Designing a minibinder against a tail fiber assembly protein

The surface this binder covers joins a long helix of the target to stretches near both ends of its chain. The target is a tail fiber assembly protein from Enterobacteriaceae, and the binder is a helical protein of 93 residues. Nothing here is measured: all structures and binding effects are computational predictions.

Target sequence: MPSWVDVPSPTKAQLSRLAGAEKERQRTKAEDVIVPLARAVKYGMATLDEKTRLEHWEKYSVLLSRVNPDDAPDIEWPVMPEFL

Starting binder: SKKEAEKIIEKFRKLLLKWYKEGKISLSKAQYILNLIEDMASAYEVDPDNPDVSFFNYPEDNLKFYLKYLQANLSPDDIEEFKKLVEELKKAQ

Folding the sequences together gives this model.
Amino acid sequence: MPSWVDVPSPTKAQLSRLAGAEKERQRTKAEDVIVPLARAVKYGMATLDEKTRLEHWEKYSVLLSRVNPDDAPDIEWPVMPEFL
Amino acid sequence: SKKEAEKIIEKFRKLLLKWYKEGKISLSKAQYILNLIEDMASAYEVDPDNPDVSFFNYPEDNLKFYLKYLQANLSPDDIEEFKKLVEELKKAQ
Repeated sequence: MPSWVDVPSPTKAQLSRLAGAEKERQRTKAEDVIVPLARAVKYGMATLDEKTRLEHWEKYSVLLSRVNPDDAPDIEWPVMPEFL
Repeated sequence: SKKEAEKIIEKFRKLLLKWYKEGKISLSKAQYILNLIEDMASAYEVDPDNPDVSFFNYPEDNLKFYLKYLQANLSPDDIEEFKKLVEELKKAQ
């Protein structure tokens, strides 16, 4: 990096667009996990761990849907399941 | 390589979780910073509504911006360690 101190601060509009892109990316990740788990539960094929995992990801998806990108940079992002 | 980048991302995860445990950042911020790092390490889909927004152009700037905001809570050693990992990740791509 030529300089970490010379980087101009992003505008509010840029931060909002970046937050919107991140929200969409996390929504897609959640959907990719949720859809097959929901199908396993629907057809009685889910393990206990898979049912628990589905619950955590569905709750995360609900919280994520409530994020407003226009609140950037002051967004309190929900913590993704299995982050820790 | 992809495997090299994943090892460096794990180092970032450990560093950010350490900062969280030390009370220097929130868990939400640790996660968001790690997500930006992962975006910088991988191909990023162009926002269809804003095709001129690219994570290769914005993830680094976004990381620098967030580090700038966090500096009051971080030691000079913390900042230097983070910057070294960013450079390692860029070389691993």

Each trial changes the parent sequence, meaning the best design so far. Changes come in pairs, so neither can take sole credit or blame. Changed residues always belong to the binder.

1. Problem: Do Tyr58 to Lys and Leu67 to Tyr compromise predicted binding relative to the parent sequence? Solution: No, they roughly match it, and the parent stays. Loop position 58 has no steady target contact either way. In helix 4, tyrosine rests on the target's Trp4 as leucine does, which suggests either side chain serves.

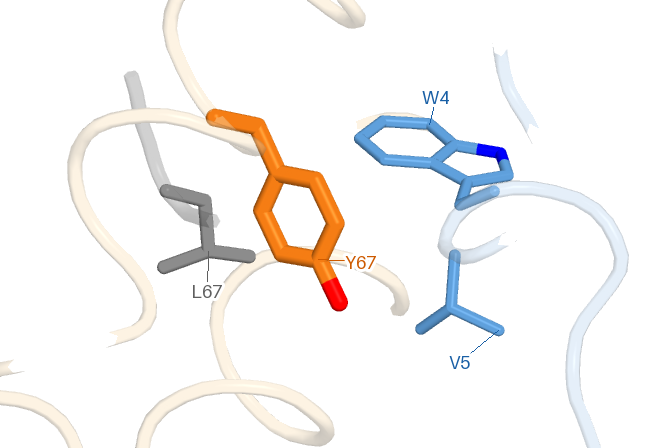
Leu67 to Tyr beside Trp4 and Val5, with the old side chain gray, the new one orange and target residues blue. These views use one predicted model apiece and draw its polar contacts as dashes; some don't hold up in repeat predictions, and the text doesn't count them.

2. Problem: Can the variant with Arg13 to Asn and Tyr66 to Asp out-bind the parent sequence in the prediction? Solution: No, it falls far short and is dropped. No reliable binding pose emerges. In the parent, Arg13 in helix 1 hydrogen-bonds to the backbone of the target's Phe83, a reach asparagine may lack. Tyr66 only grazes target Pro73, so aspartate might instead disturb the binder's fold.

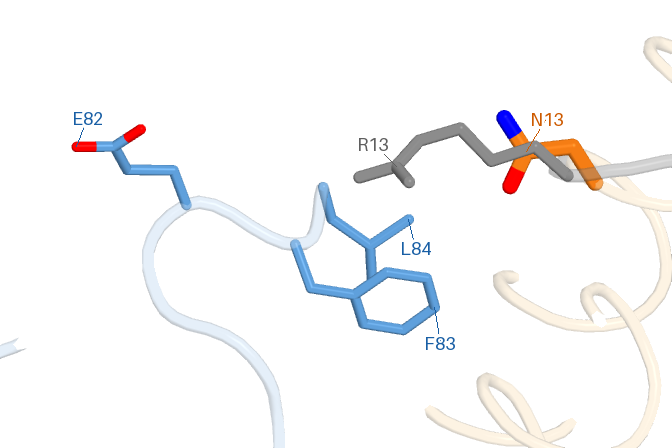
Arg13 to Asn near the target's Glu82, Phe83 and Leu84.

3. Problem: Up, down or flat: how do Asp61 to Phe and Asn62 to Phe affect predicted binding? Solution: Up, and this becomes the parent sequence. In helix 4, position 61 extends from the target's Val7 to Pro8 and Pro10. Position 62, previously just brushing Leu18, now covers it along with Pro10, Gln14 and Leu15. The rings probably bury this largely nonpolar patch better than small polar groups can.

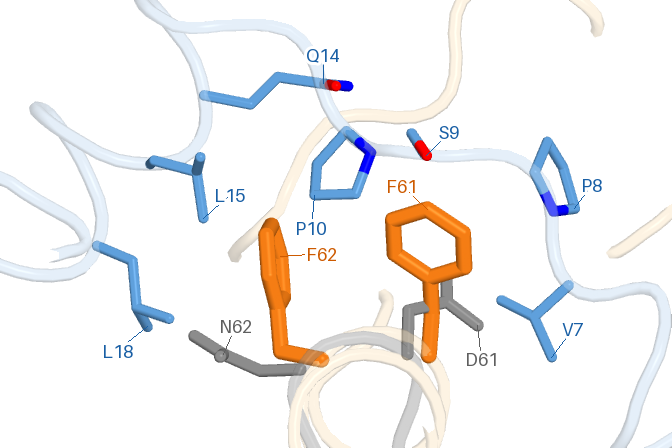
Asp61 to Phe and Asn62 to Phe with the target's Val7, Pro10, Leu15 and Leu18.

4. Problem: Is the variant with Leu27 to Glu and Ser28 to Pro predicted to bind more strongly than the parent sequence? Solution: No, far more weakly, and it is discarded. Its placement is uncertain. At the start of helix 2, the parent's Leu27 nestles against target Val79, Phe83 and Leu84, a poor setting for a charge. Proline also cannot donate a hydrogen bond, and Ser28 bonds to the backbone of target Trp77.

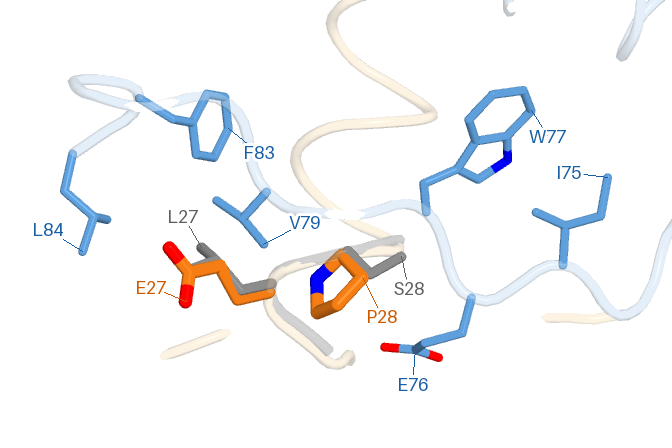
Leu27 to Glu and Ser28 to Pro, overlaid on the parent's pose near target Trp77, Val79 and Phe83.

5. Problem: Do Phe62 to Glu and Phe65 to Thr make the binder stick better in the model? Solution: No, much worse, so the parent stays. Glu62 forms a salt bridge with the target's Arg25 but keeps only Leu18 of its old partners. Thr65 retains Pro10 and trades Leu15 for Leu18. The salt bridge apparently cannot repay the lost aromatic packing.

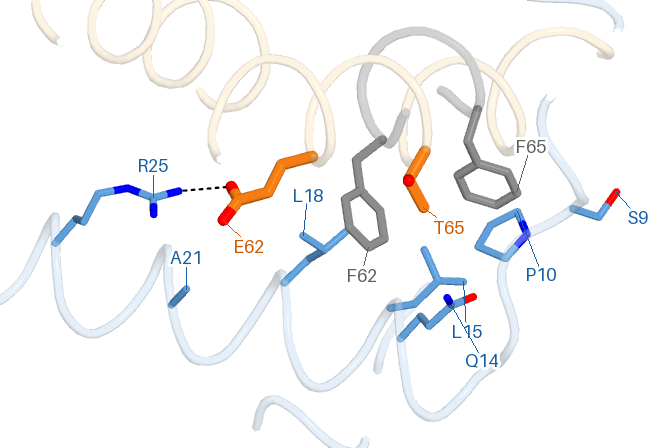
Phe62 to Glu and Phe65 to Thr near the target's Pro10, Leu15, Leu18 and Arg25.

6. Problem: Do Arg13 to Met and Lys68 to Trp compromise predicted binding? Solution: Yes, and both are dropped. Arg13 and Lys68 hydrogen-bond to the target backbone at Phe83 and Val7 respectively, while neither replacement holds a steady contact. Long hydrogen-bond donors seem better suited to these spots than hydrophobic bulk.

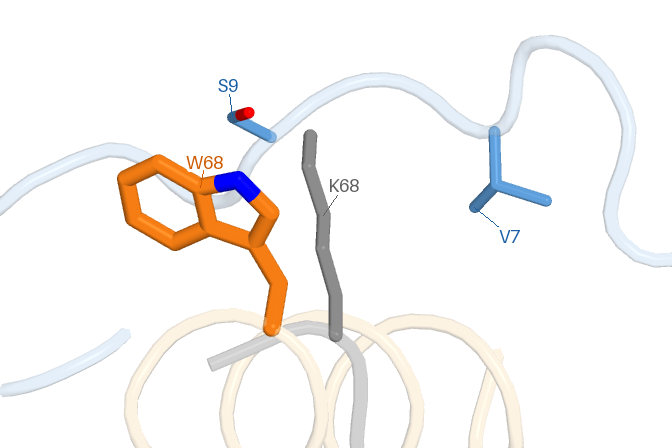
Lys68 to Trp near the target's Val7 and Ser9.

7. Problem: Can Val53 to Ala with Phe55 to Asn beat the parent sequence in predicted binding? Solution: No, it falls short and is set aside. In helix 3, position 53 has no lasting target contact before or after. Asn55 gives up phenylalanine's contact with target Gln14, a small loss that may not be the whole explanation.

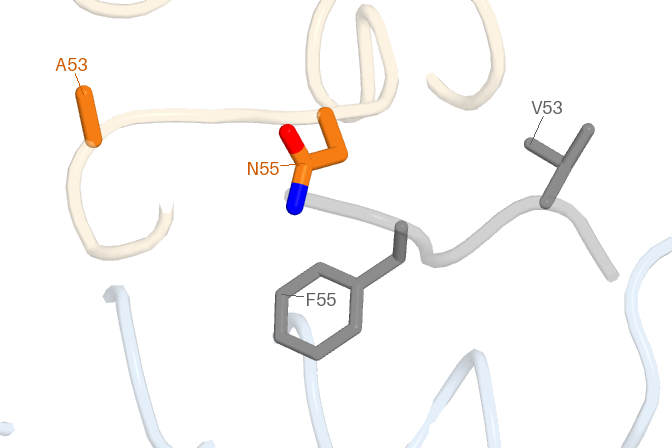
Val53 to Ala and Phe55 to Asn, with the old binder overlaid on the new pose and no target residue near enough to draw.

8. Problem: Up, down or flat: where do Gln31 to Ala and Phe55 to Val take predicted binding? Solution: Flat, so the parent stays. Ala31 in helix 2 loses hydrogen bonds to the backbone of target Pro78 and Met80 but still touches Val79 and Phe83. New packing by the binder's Arg13, Ala30 and Leu34 may compensate. Val55 also leaves target Gln14, so that contact looks dispensable.

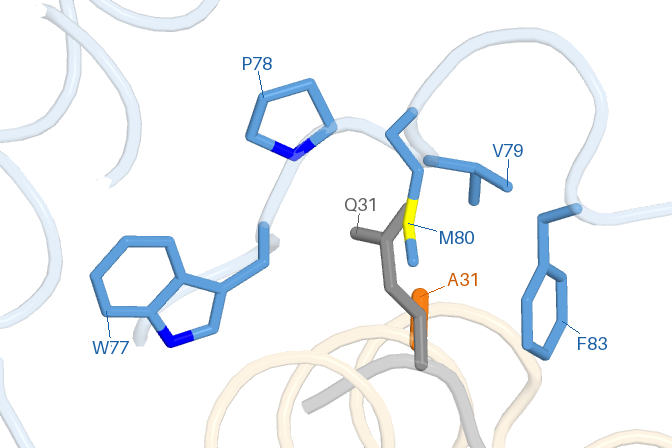
Gln31 to Ala beside the target's Pro78, Val79, Met80 and Phe83.

9. Problem: Does the model make Leu67 to Phe with Val86 to Glu a stronger binder? Solution: No, weaker, and it is dropped. Phe67 keeps leucine's contact with the target's Trp4, but Glu86 in helix 5 scarcely reaches the ring that valine lies against. Since trial 1 tolerates an aromatic at 67, the new charge is the likelier cause.

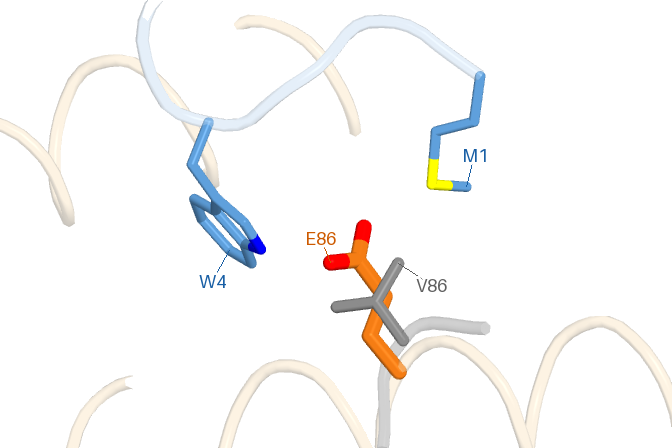
Val86 to Glu near the target's Met1 and Trp4.

10. Problem: Are Asn35 to Gly and Phe55 to Lys expected to improve binding? Solution: No, they worsen it, and the parent stays. Asn35 hydrogen-bonds to and lies against the target's Glu22, whereas glycine only skims Arg25 and may loosen helix 2. Lys55 loses target Gln14, but so does valine in trial 8 without a net cost.

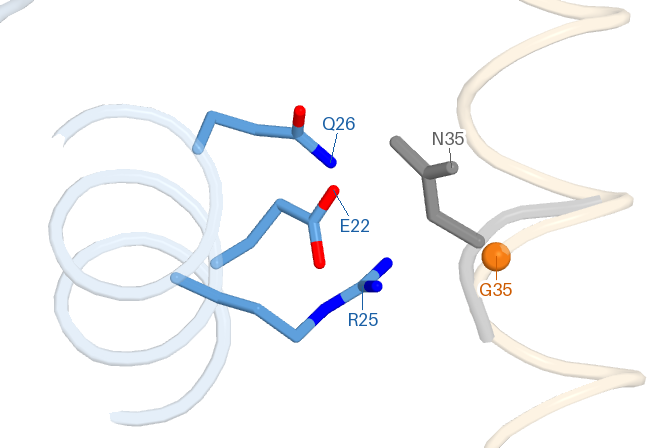
Asn35 to Gly near the target's Glu22, Arg25 and Gln26.

11. Problem: Do Leu17 to Gly and Phe65 to Leu compromise predicted binding? Solution: Yes, severely, and both are discarded. The model finds no dependable pose. In the parent, Leu17 in helix 1 contacts target Phe83, and Phe65 covers Pro10 and Leu15. Shrinking both plausibly weakens separate nonpolar anchors at once.

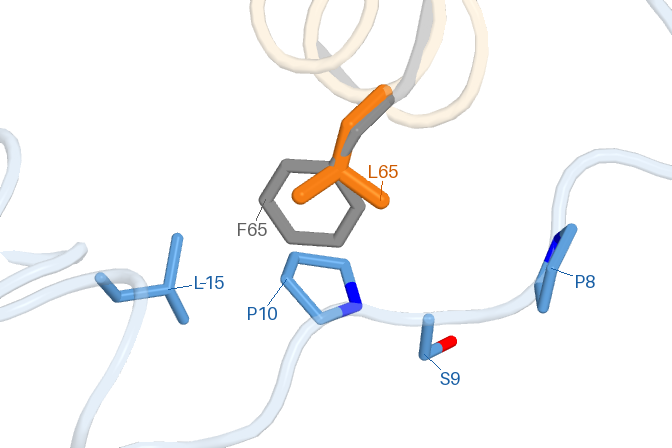
Phe65 to Leu, overlaid on the parent's pose near target Pro10 and Leu15.

12. Problem: Can Phe62 to Asn with Glu87 to Arg out-bind the parent sequence in the model? Solution: No, it falls short and is dropped. The restored Asn62 holds target Leu18 but releases Pro10, Gln14 and Leu15. Position 87 loses only a faint touch on Met1, so the missing ring probably matters more.

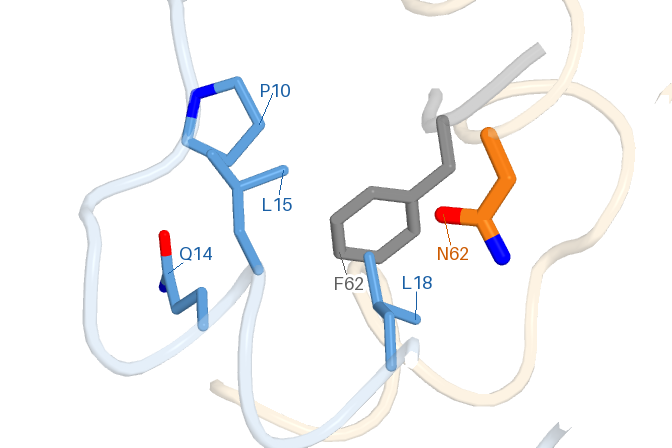
Phe62 to Asn with the target's Pro10, Gln14, Leu15 and Leu18.

13. Problem: Up, down or flat: what do Leu34 to Val and Phe61 to Tyr do to predicted binding? Solution: Down, so the parent stays. The shorter Val34 in helix 2 no longer reaches target Phe83. Tyr61 keeps Val7 but exchanges Pro8 and Pro10 for Trp4. The whole pose shifts, making the cause hard to locate.

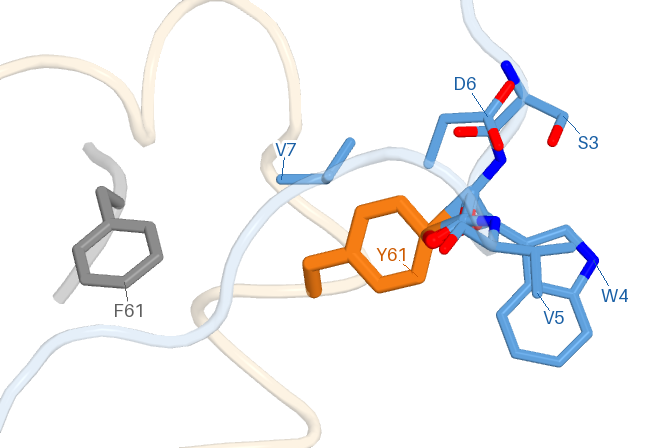
Phe61 to Tyr near target Trp4 and Val7, with the old binder overlaid on the new pose.

14. Problem: Is the variant with Tyr58 to Phe and Phe65 to Trp a stronger predicted binder? Solution: Yes, and it becomes the parent sequence. Trp65 keeps target Pro10 and Leu15 and adds Pro73, so its larger ring may better span the two regions. Phe58 loses only a glancing contact with Pro2. Elsewhere, the binder's Lys29 gains a salt bridge to target Glu76.

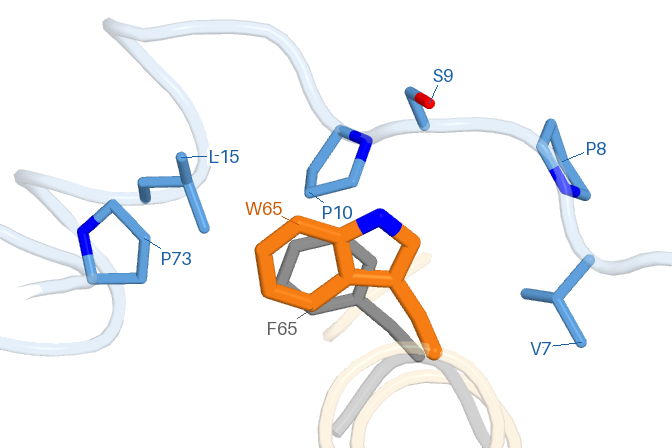
Phe65 to Trp among the target's Pro10, Leu15 and Pro73.

15. Problem: Do Asp39 to Met and Lys64 to Ile help the binder stick, as modelled? Solution: Yes, binding improves, and both are carried forward. In helix 2, Asp39 pairs with target Arg25 but sits near the like-charged Glu22. Methionine gives up the salt bridge, presumably relieves the repulsion, and lies against Leu18 and Arg25. Ile64 leaves target Val7 but offers Trp4 a fully nonpolar neighbor.

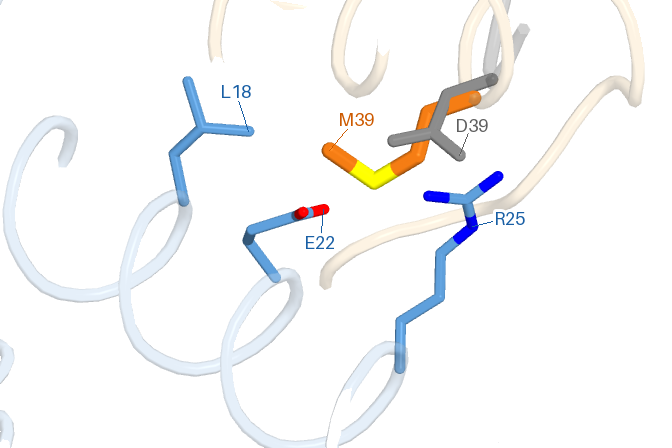
Asp39 to Met beside the target's Leu18, Glu22 and Arg25.

16. Problem: Do Tyr32 to Ile and Val46 to Trp compromise predicted binding? Solution: Yes, greatly, and both are dropped. Ile32 in helix 2 keeps target Trp77 but loses Glu22. In the loop, Trp46 holds only Ala21, where valine also meets Arg17 and Leu18. One side chain may be too short and the other too bulky.

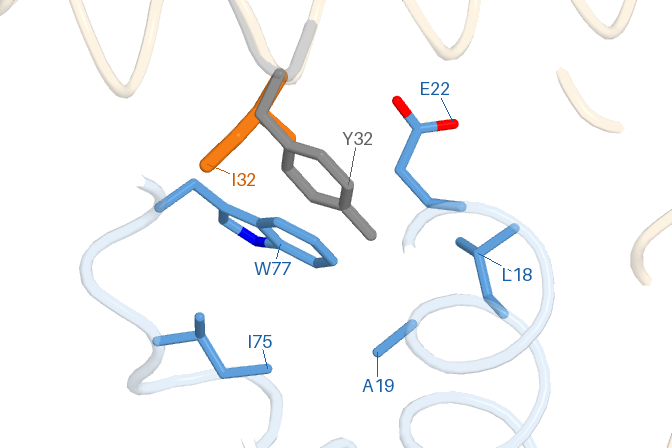
Tyr32 to Ile near the target's Glu22 and Trp77.

17. Problem: Can Val46 to Met with Glu87 to Leu outdo the parent sequence in predicted binding? Solution: No, it ties, and the parent stays. Met46 loses valine's contacts with the target helix, while position 87 has none that last either way. The contacts do not explain the tie, though it casts doubt on position 46 as the cause in trial 16.

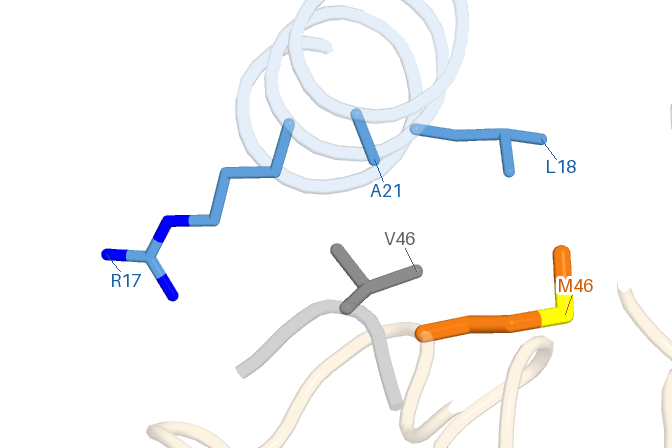
Val46 to Met near the target's Arg17, Leu18 and Ala21.

18. Problem: Up, down or flat: how do Leu17 to Phe and Tyr66 to Trp affect predicted binding? Solution: Sharply down, and both are discarded. Phe17 keeps target Leu84 but loses Phe83. Trp66 turns a slight touch on Pro73 into packing, yet the binder's Lys29 loses its bonds to target Ile75 and Glu76. The extra bulk may unsettle the fit.

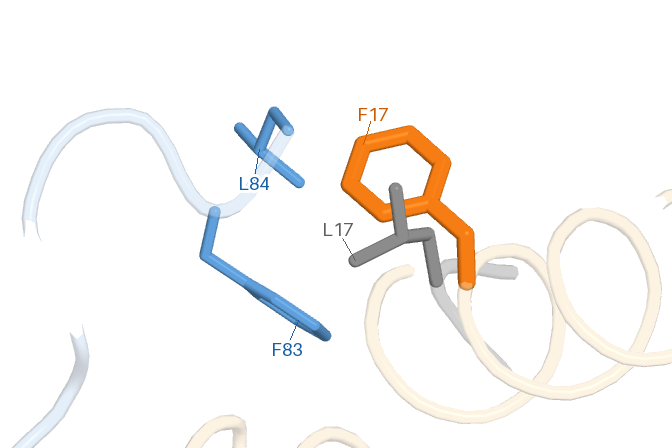
Leu17 to Phe beside the target's Phe83 and Leu84.

The best design comes from trial 15 and carries Asp39 to Met, Tyr58 to Phe, Asp61 to Phe, Asn62 to Phe, Lys64 to Ile and Phe65 to Trp. It is predicted to bind far better than the start, with a confidently modelled interface.

Final binder: SKKEAEKIIEKFRKLLLKWYKEGKISLSKAQYILNLIEMMASAYEVDPDNPDVSFFNFPEFFLIWYLKYLQANLSPDDIEEFKKLVEELKKAQ

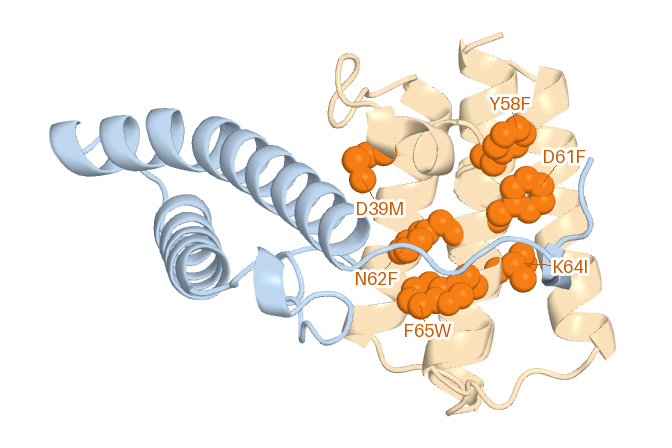
The final complex, with the target pale blue, the binder pale orange and side chains that differ from the start as orange spheres.

What does this target want? The predictions favor an aromatic face on the binder's helix 4: Phe61, Phe62 and Trp65 over the target's Val7, Pro10, Leu15, Leu18 and Pro73, with Ile64 against Trp4. They also favor keeping leucines at binder positions 17, 27 and 34 around target Phe83, with Arg13 bonding to its backbone. Near the target's Glu22, the favored binder residues are uncharged: Tyr32, Asn35 and Met39.

Subject to the uncertainty of paired changes, the predictions argue against small or charged residues at these nonpolar anchors, glycine or proline in the contacting helices, and added bulk where leucine already fits.